# Tuning a nanobody against a Hyphomicrobiales response regulator

The starting design is a 122-residue nanobody that sits against a mostly helical patch on its target, a response regulator from Hyphomicrobiales.

Target: MKRILVVEDEPLIAMEVESILEDGGHVVVGVARDADAAFAMAEREKPDAATMDIDLARKTSGLDAAERLYRRLGVRSVFVSSRIDARVIAAAADFEPLGFVSKPPWKTELLAALRKLE

Starting nanobody: QVQLQESGGGLVQAGGSLRLSCAKSGRSGYFTIVGWFRQAPGKEREFVAAINSGSGSTNYADSVKGRFTILRDKGMNTAYLQMNSLEPEDTAVYYCAALIFFRGSPRLALFWGQGTQVTVSS

Folding the sequences together gives this model.
């Protein structure tokens, strides 16, 4: 069981991610819709990891959010993206990514990425 | 092909009630998450309510809590939005949206309805 922050601005996707994580025996400590909310929640809730939508709305970058969580709080992310390519993987490489999963996520892919937390 | 079809919109006086329905056409696929969004003139589309069809867990926008109730048919083909104590600010086009699981498909898919107008007069 791990404590997970969900960073996703699409409500139906966020609910699906929440459902997957709870079915996998994890606790969702919050759902943040942008980078600032994600950082504030992570600082407060001290999650073990985050699921991070790379394509956050309103000029917010999920990669920038993940970098802040990692460098400031030590929180690693599973990245969720509609498009996973070499550019995305390279951009996130310095943030110790737990994995990269498609959007909307498959249960098995998302839970497998989180197993890197041991 | 799957289509989502909204019904139940219309004109209602402030303080009144309406019940919207969202029906999935086609015999394949099941809602996993189904919900409602709305868009008022000149505004961005905003979330209203959603329900997990399996667990029954719900989520509501703050602006509608206590006034709106989302319900589902356990057959996983229809969702409803019961709207009570309607205010003029609730006037919008209401859209049904759903994540649908297809038997034999590797992924969920997101579908949108065409929208139904709700107008609340003062």
């Amino acid at each position: 069981m791990k404590r997970i922050l969900v960073v996703e601005d699409e409500p139906l996707i966020a609910m699906e991610v929440e459902s997957i994580l709870e079915d996998g025996g994890h606790v969702v400590v919050g759902v943040a819709r942008d980078a600032d909310a994600a950082f504030a929640m992570a600082e407060r809730e001290k999650p073990d990891a985050a699921t991070m939508d790379i394509d956050l709305a309103r000029k917010t970058s999920g990669l920038d959010a993940a970098e802040r969580l990692y460098r400031r709080l030590g929180v690693r992310s599973v990245f969720v993206s509609s498009r996973i390519d070499a550019r995305v993987i390279a951009a996130a490489a310095d943030f110790e990514p737990l994995g990269f999963v498609s959007k909307p996520p498959w249960k098995t892919e998302l839970l497998a990425a989180l197993r890197k937390l041991e | 092909q799957v289509q989502l079809q909204e019904s139940g919109g219309g004109l209602v006086q402030a303080g009144g009630s309406l019940r919207l329905s969202c029906a999935k056409s086609g015999r394949s696929g099941y809602f996993t998450i189904v919900g409602w969004f709305r868009q008022a003139p000149g505004k961005e589309r905003e979330f209203v309510a959603a329900i997990n069809s399996g667990s029954g867990s719900t989520n509501y926008a703050d602006s509608v809590k206590g006034r709106f109730t989302i319900l589902r048919d356990k057959g996983m083909n229809t969702a409803y939005l019961q709207m009570n104590s309607l205010e003029p600010e609730d006037t919008a086009v209401y859209y049904c949206a759903a994540l649908i699981f297809f038997r034999g498909s590797p992924r969920l898919a997101l579908f949108w309805g065409q929208g139904t107008q709700v107008t609340v007069s003062s």

Numbering runs sequentially along each chain, not by an antibody scheme. CDR1, CDR2 and two framework phenylalanines meet the target helix from P11 to S19, while CDR3 also reaches the target loop carrying P104 and W106. All structures and binding effects here are computed, not measured. Each round mutates the current lead, the best design so far.

## 1. I33P and N59D

The nanobody's I33, in CDR1, rests against target L12, M15 and E16, and its N59, in CDR2, against M15. What do proline and aspartate do here?

Result: Predicted binding is weaker. P33 keeps the same partners, but D59 only grazes M15, and L99 loses target E16. Proline's rigidity or the added negative charge could be responsible.

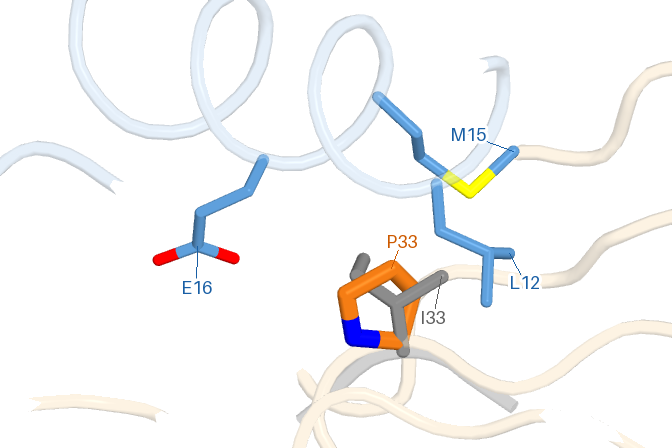
I33P beside target L12, M15 and E16, with the old side chain gray, the new one orange and target residues blue. Only one of the repeated predictions is pictured each time, with dashes for its possible hydrogen bonds; only those that persist from model to model count as bonds in the text.

## 2. N52M

N52, in CDR2, hydrogen-bonds to target S19. How does methionine compare?

Result: It underperforms in silico, with no reliable pose. Losing the amide that bonds to S19 is a plausible cause.

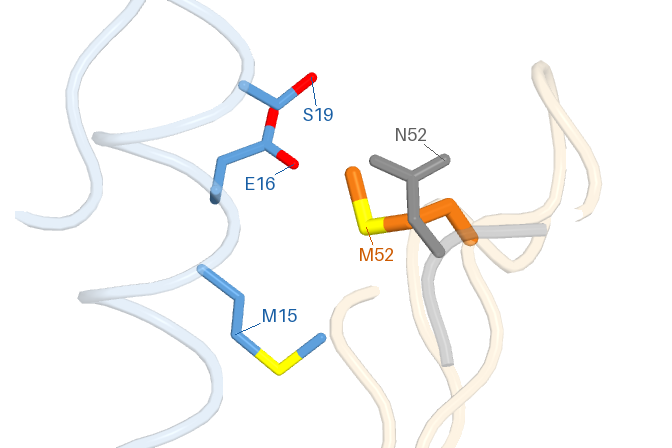
N52M with target M15, E16 and S19.

## 3. L99F and R107S

In CDR3, L99 nestles among target L12, I13, E16 and P104, while R107 hydrogen-bonds to target S102 and lies against W106. What happens when one grows and the other shrinks?

Result: The pair is predicted to be severely damaging, and its placement is uncertain. Crowding at 99 or lost arginine contacts could each explain this.

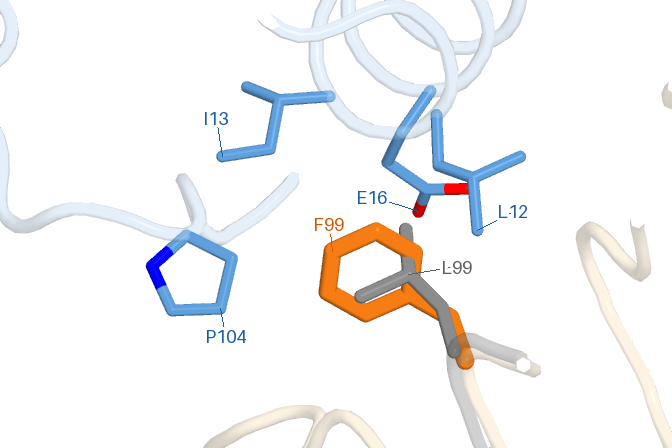
L99F with target L12, I13, E16 and P104.

## 4. N52S and P106G

N52 bonds to target S19, and CDR3's P106 meets target W106 through packing and a backbone hydrogen bond. How do smaller residues fare?

Result: They are predicted to weaken binding. S52 lacks the S19 bond, G106 only brushes W106, and T32 loses its bond to target E16. Both replacements may be too small to reach their partners.

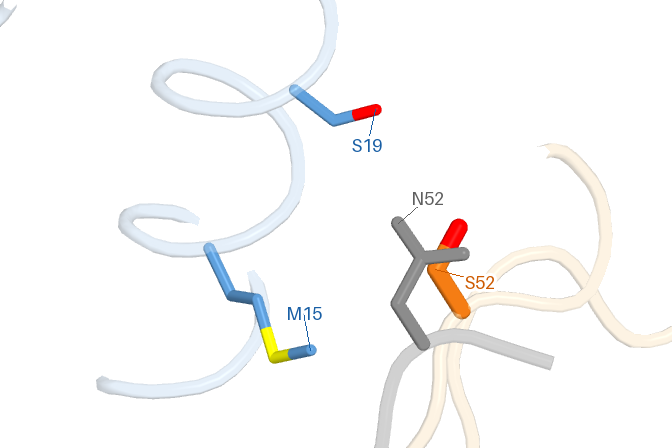
N52S with target M15 and S19.

## 5. G104E

The nanobody's G104, in CDR3, has no lasting target contact. Does glutamate make a difference?

Result: G104E outperforms in silico and joins the lead. E104 makes no lasting contact either, so the contacts leave the gain unexplained.

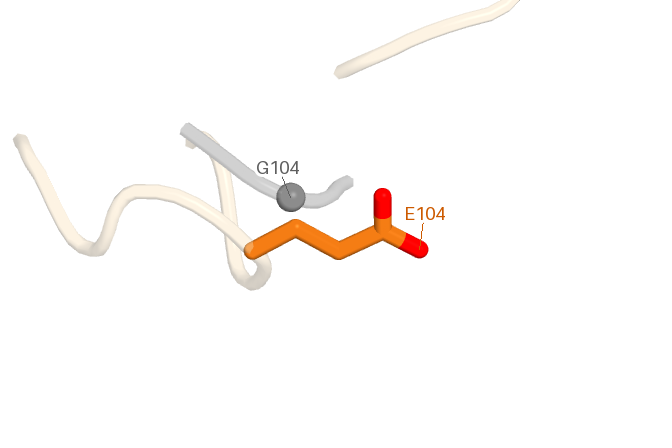
G104E, with no target residue close enough to draw.

## 6. N52D

Aspartate has nearly the shape of N52, the partner of target S19. What does the exchange do?

Result: It is predicted to destabilize the complex greatly, leaving no dependable pose. Aspartate probably suffers from bringing negative charge to a helix bearing E16, E22 and D23.

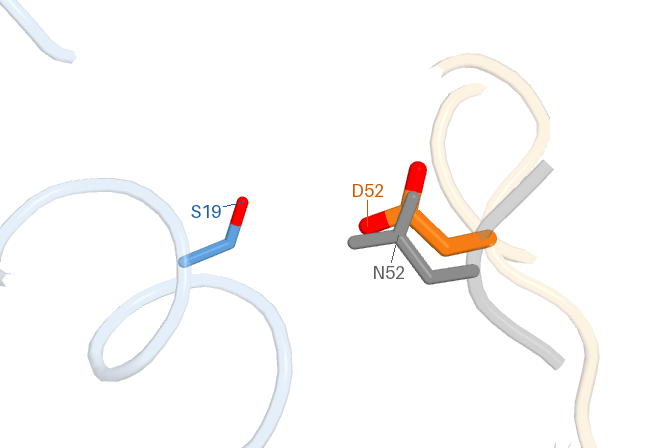
N52D with target S19.

## 7. S53A and S57K

In CDR2, S53 has no regular target partner and S57 just grazes M15. What follows from alanine and lysine?

Result: Predicted binding is stronger, and both mutations are kept. A53 stays out of contact, while K57 forms a salt bridge with target E22. Charge pairing may explain the gain, though neither mutation is tested alone.

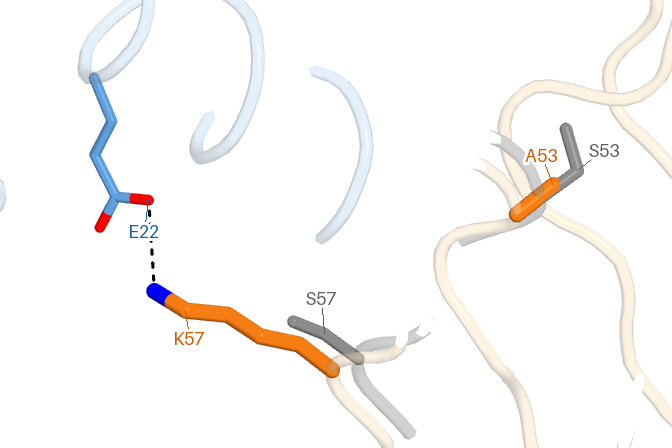
S57K and S53A with target E22.

## 8. G35S and L99Y

CDR1's G35 lightly touches target L12, which L99 also contacts along with I13, E16 and P104. How do larger, hydroxyl-bearing residues fare?

Result: The variant underperforms badly in silico and cannot be placed with confidence. Either residue might crowd L12 or bury a polar group.

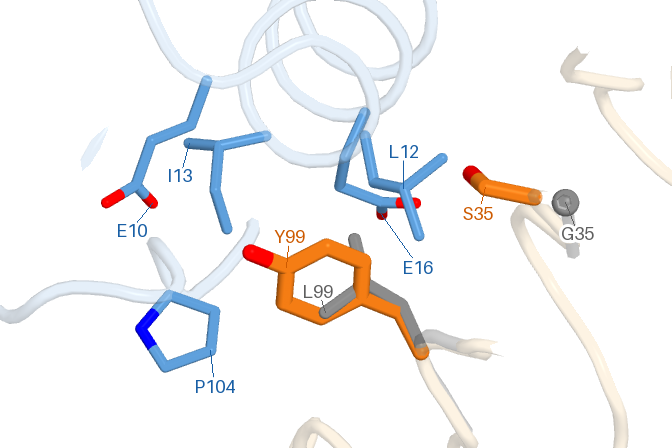
L99Y and G35S, laid onto the earlier design's pose, with target E10, L12, I13, E16 and P104.

## 9. F102L

The nanobody's F102, in CDR3, makes no consistent target contact. What does leucine change?

Result: Predicted binding is about the same, so the lead stands. L102 also stays clear of the target, suggesting that the ring matters little.

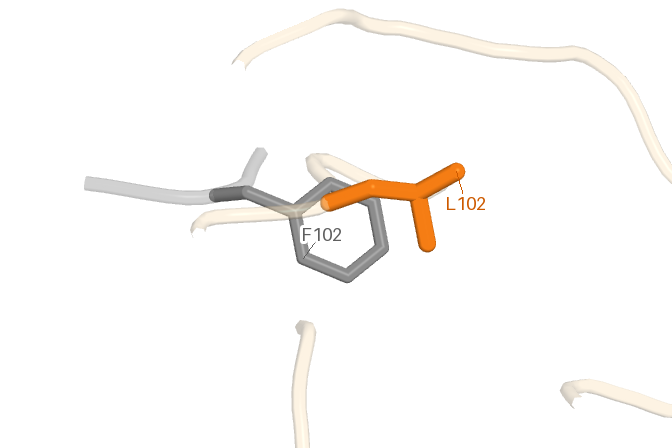
F102L, with no target residue near enough to show.

## 10. S105I and L110E

In CDR3, S105 has no steady partner and L110 skims target L12 and P104. What do isoleucine and glutamate bring?

Result: The pair is predicted to be tolerated but brings no gain and is set aside. I105 finds no partner, and E110 lies near target E10 without an evident net penalty from the like charges.

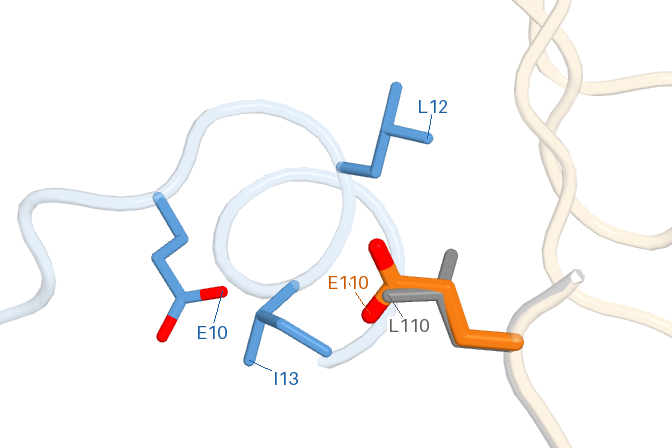
L110E with target E10, L12 and I13.

## 11. S105I

What happens when the non-contacting S105 becomes isoleucine on its own?

Result: Predicted binding is essentially unchanged, and the lead stays. I105 again makes no lasting contact, which implies that L110E is also roughly neutral in round 10.

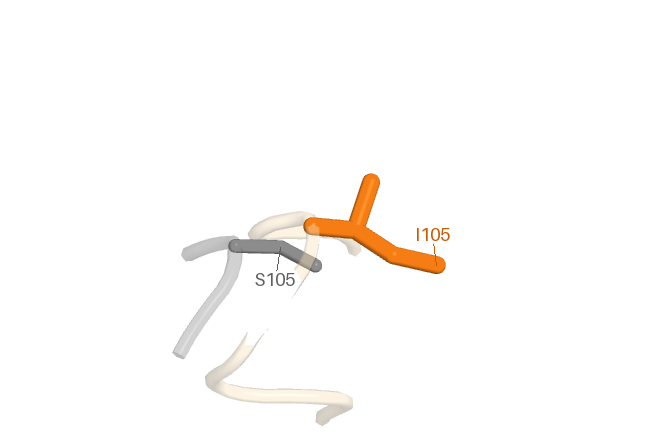
S105I, with no target residue within drawing range.

## 12. I33R and A97T

I33 covers target L12, M15 and E16, while CDR3's A97 scarcely reaches L12. How do arginine and threonine compare?

Result: They are predicted to weaken binding sharply. R33 gains a salt bridge to target E16 and a hydrogen bond to S19, and T97 packs against L12. However, R33 leaves L12, and the T32–E16, F37–L12 and F47–P11 nanobody–target contacts disappear. The new contacts apparently cannot repay the disturbed fit.

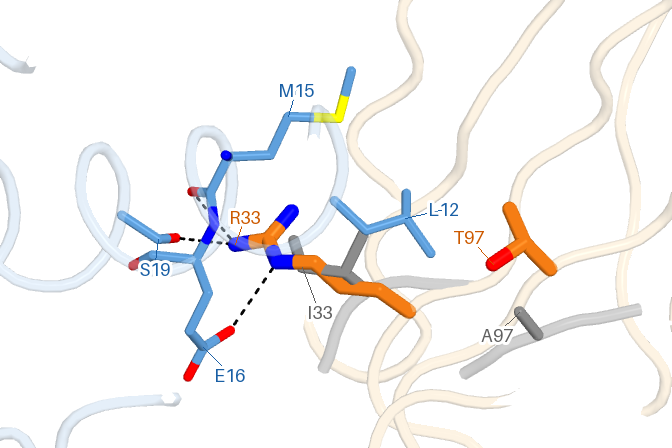
I33R and A97T with target L12, M15, E16 and S19.

## 13. I33V and A97P

What if I33, against target L12, M15 and E16, shortens to valine while A97, at the edge of L12, becomes proline?

Result: The variant underperforms in silico. V33 retains all three partners and P97 meets L12, but N59 loses target M15. Looser packing or a proline-strained backbone might be the cost.

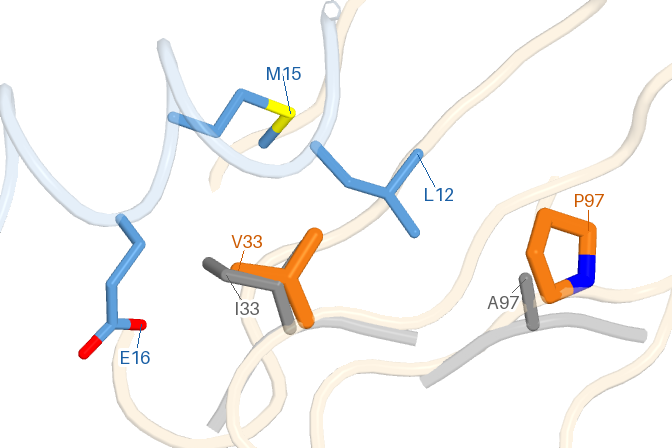
I33V and A97P with target L12, M15 and E16.

## 14. I33M and A50I

I33 and CDR2's A50 both lean on target M15, with I33 also touching L12 and E16. What do methionine and isoleucine do?

Result: The combination is predicted to be highly damaging, with no trustworthy pose. Both residues are hydrophobic, so shape is the likelier problem, perhaps through crowding around M15.

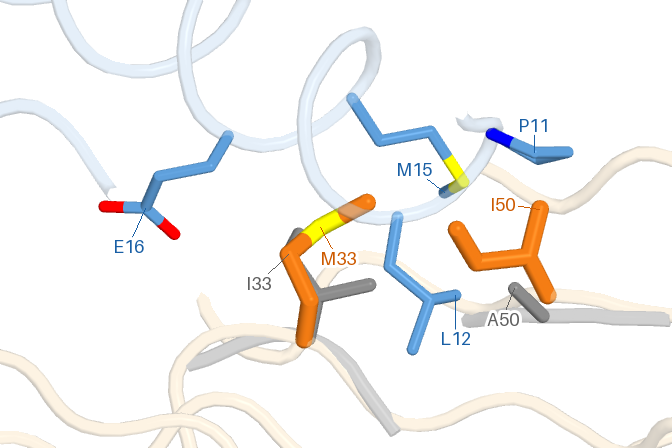
I33M and A50I, laid onto the earlier design's pose, with target P11, L12, M15 and E16.

## 15. L99F and L110V

L99 sits among target L12, I13, E16 and P104, and L110 brushes L12 and P104. How does phenylalanine fare alongside valine?

Result: Predicted binding is much weaker. F99 keeps the same neighbors, while V110 falls out of contact. Since both L99F variants fare poorly, the ring may fit badly, although it is never tested alone.

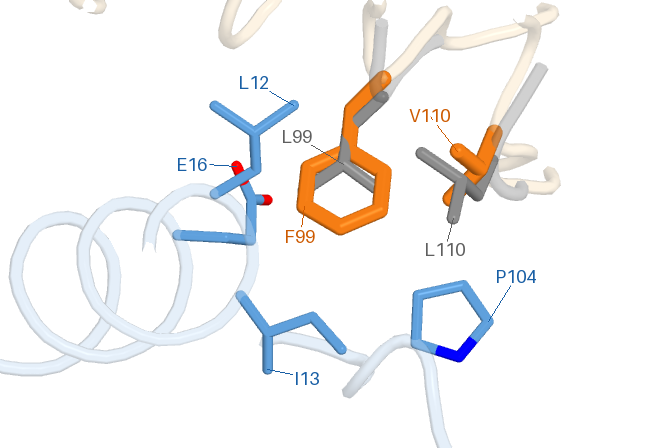
L99F and L110V with target L12, I13, E16 and P104.

## 16. G54R and L110Y

CDR2's G54 has no steady target contact, and L110 only skims L12 and P104. What comes of two larger side chains?

Result: They are predicted to stabilize the complex, and both enter the lead. R54 hydrogen-bonds to target S19 and forms a salt bridge with D23, while Y110 packs against L12 and I13. Charge pairing, fuller hydrophobic coverage or both may account for the gain.

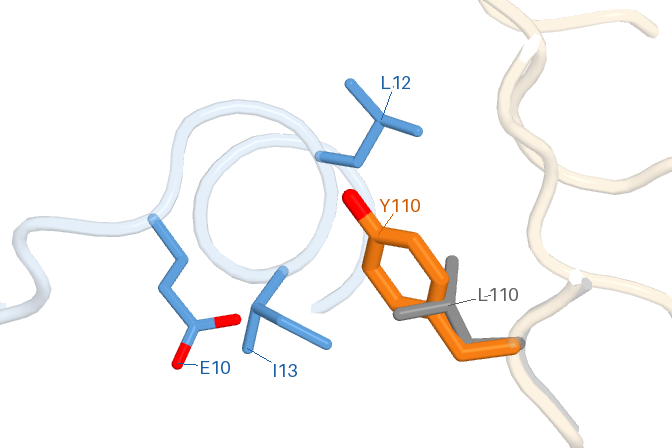
L110Y with target E10, L12 and I13.

## 17. T32W and A109G

CDR1's T32 hydrogen-bonds to target E16, and CDR3's A109 grazes target P104. What do tryptophan and glycine change?

Result: The pair is predicted to be neutral and is not kept. W32 still bonds to E16, R54 trades target D23 for E16, and L108 gains target W106, but A50 loses M15 and N52 loses S19. Gains and losses seem to cancel.

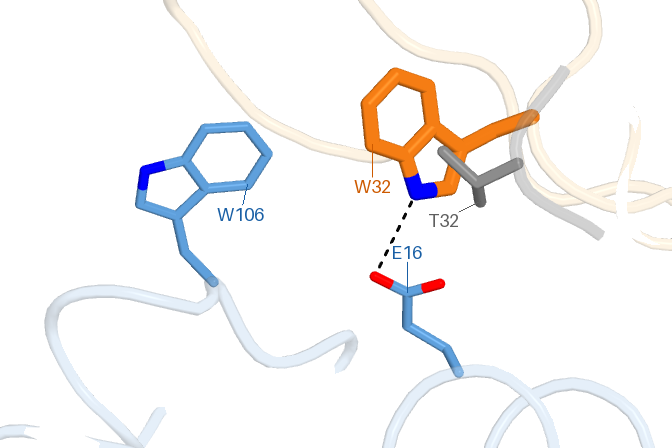
T32W with target E16 and W106.

## 18. K57H and L99A

In the current lead, K57 only lightly touches target M15, E18 and E22, while L99 still contacts L12, I13, E16 and P104. How do histidine and alanine compare?

Result: They are predicted to destabilize the complex markedly, and no convincing pose emerges. Alanine probably leaves a gap at 99, though losing lysine's charge may contribute.

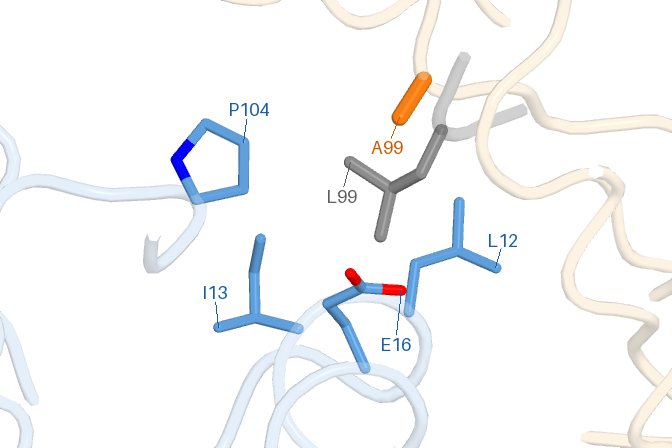
L99A with target L12, I13, E16 and P104.

## What this target wants from a binder

The best design comes from round 16 and carries S53A, G54R, S57K, G104E and L110Y. Its interface is confidently modelled, and its predicted binding is much stronger than the start's.

Final nanobody: QVQLQESGGGLVQAGGSLRLSCAKSGRSGYFTIVGWFRQAPGKEREFVAAINARSGKTNYADSVKGRFTILRDKGMNTAYLQMNSLEPEDTAVYYCAALIFFRESPRLAYFWGQGTQVTVSS

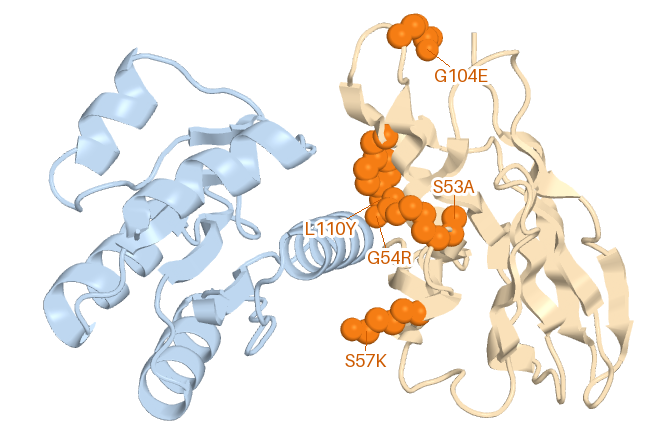
The final complex, with the target pale blue, the nanobody pale orange and side chains differing from the start as orange spheres.

The predictions favor a closely fitted hydrophobic center over target P11, L12, I13 and M15, supplied by the nanobody's I33, F37, F47, A50, L99 and Y110. Nearby, N59 rests on target M15, while F101, P106 and L108 cover the loop bearing target P104 and W106. Isoleucine at 33 and leucine at 99 look worth preserving, since every variant replacing either does worse, though always with a second mutation.

Around this center, the predictions favor a hydrogen bond from position 32 to target E16, a neutral asparagine at 52 for S19, and positive CDR2 side chains toward the acidic end of the helix. R54 pairs with target D23, although K57's bridge to E22 does not persist in the final model. Glutamate at nanobody position 104 is favored for unclear reasons, while 102 and 105 tolerate the changes tried.

The predictions argue against negative charge at 52, aromatic or tiny residues at 99, and new salt bridges bought at the expense of central packing.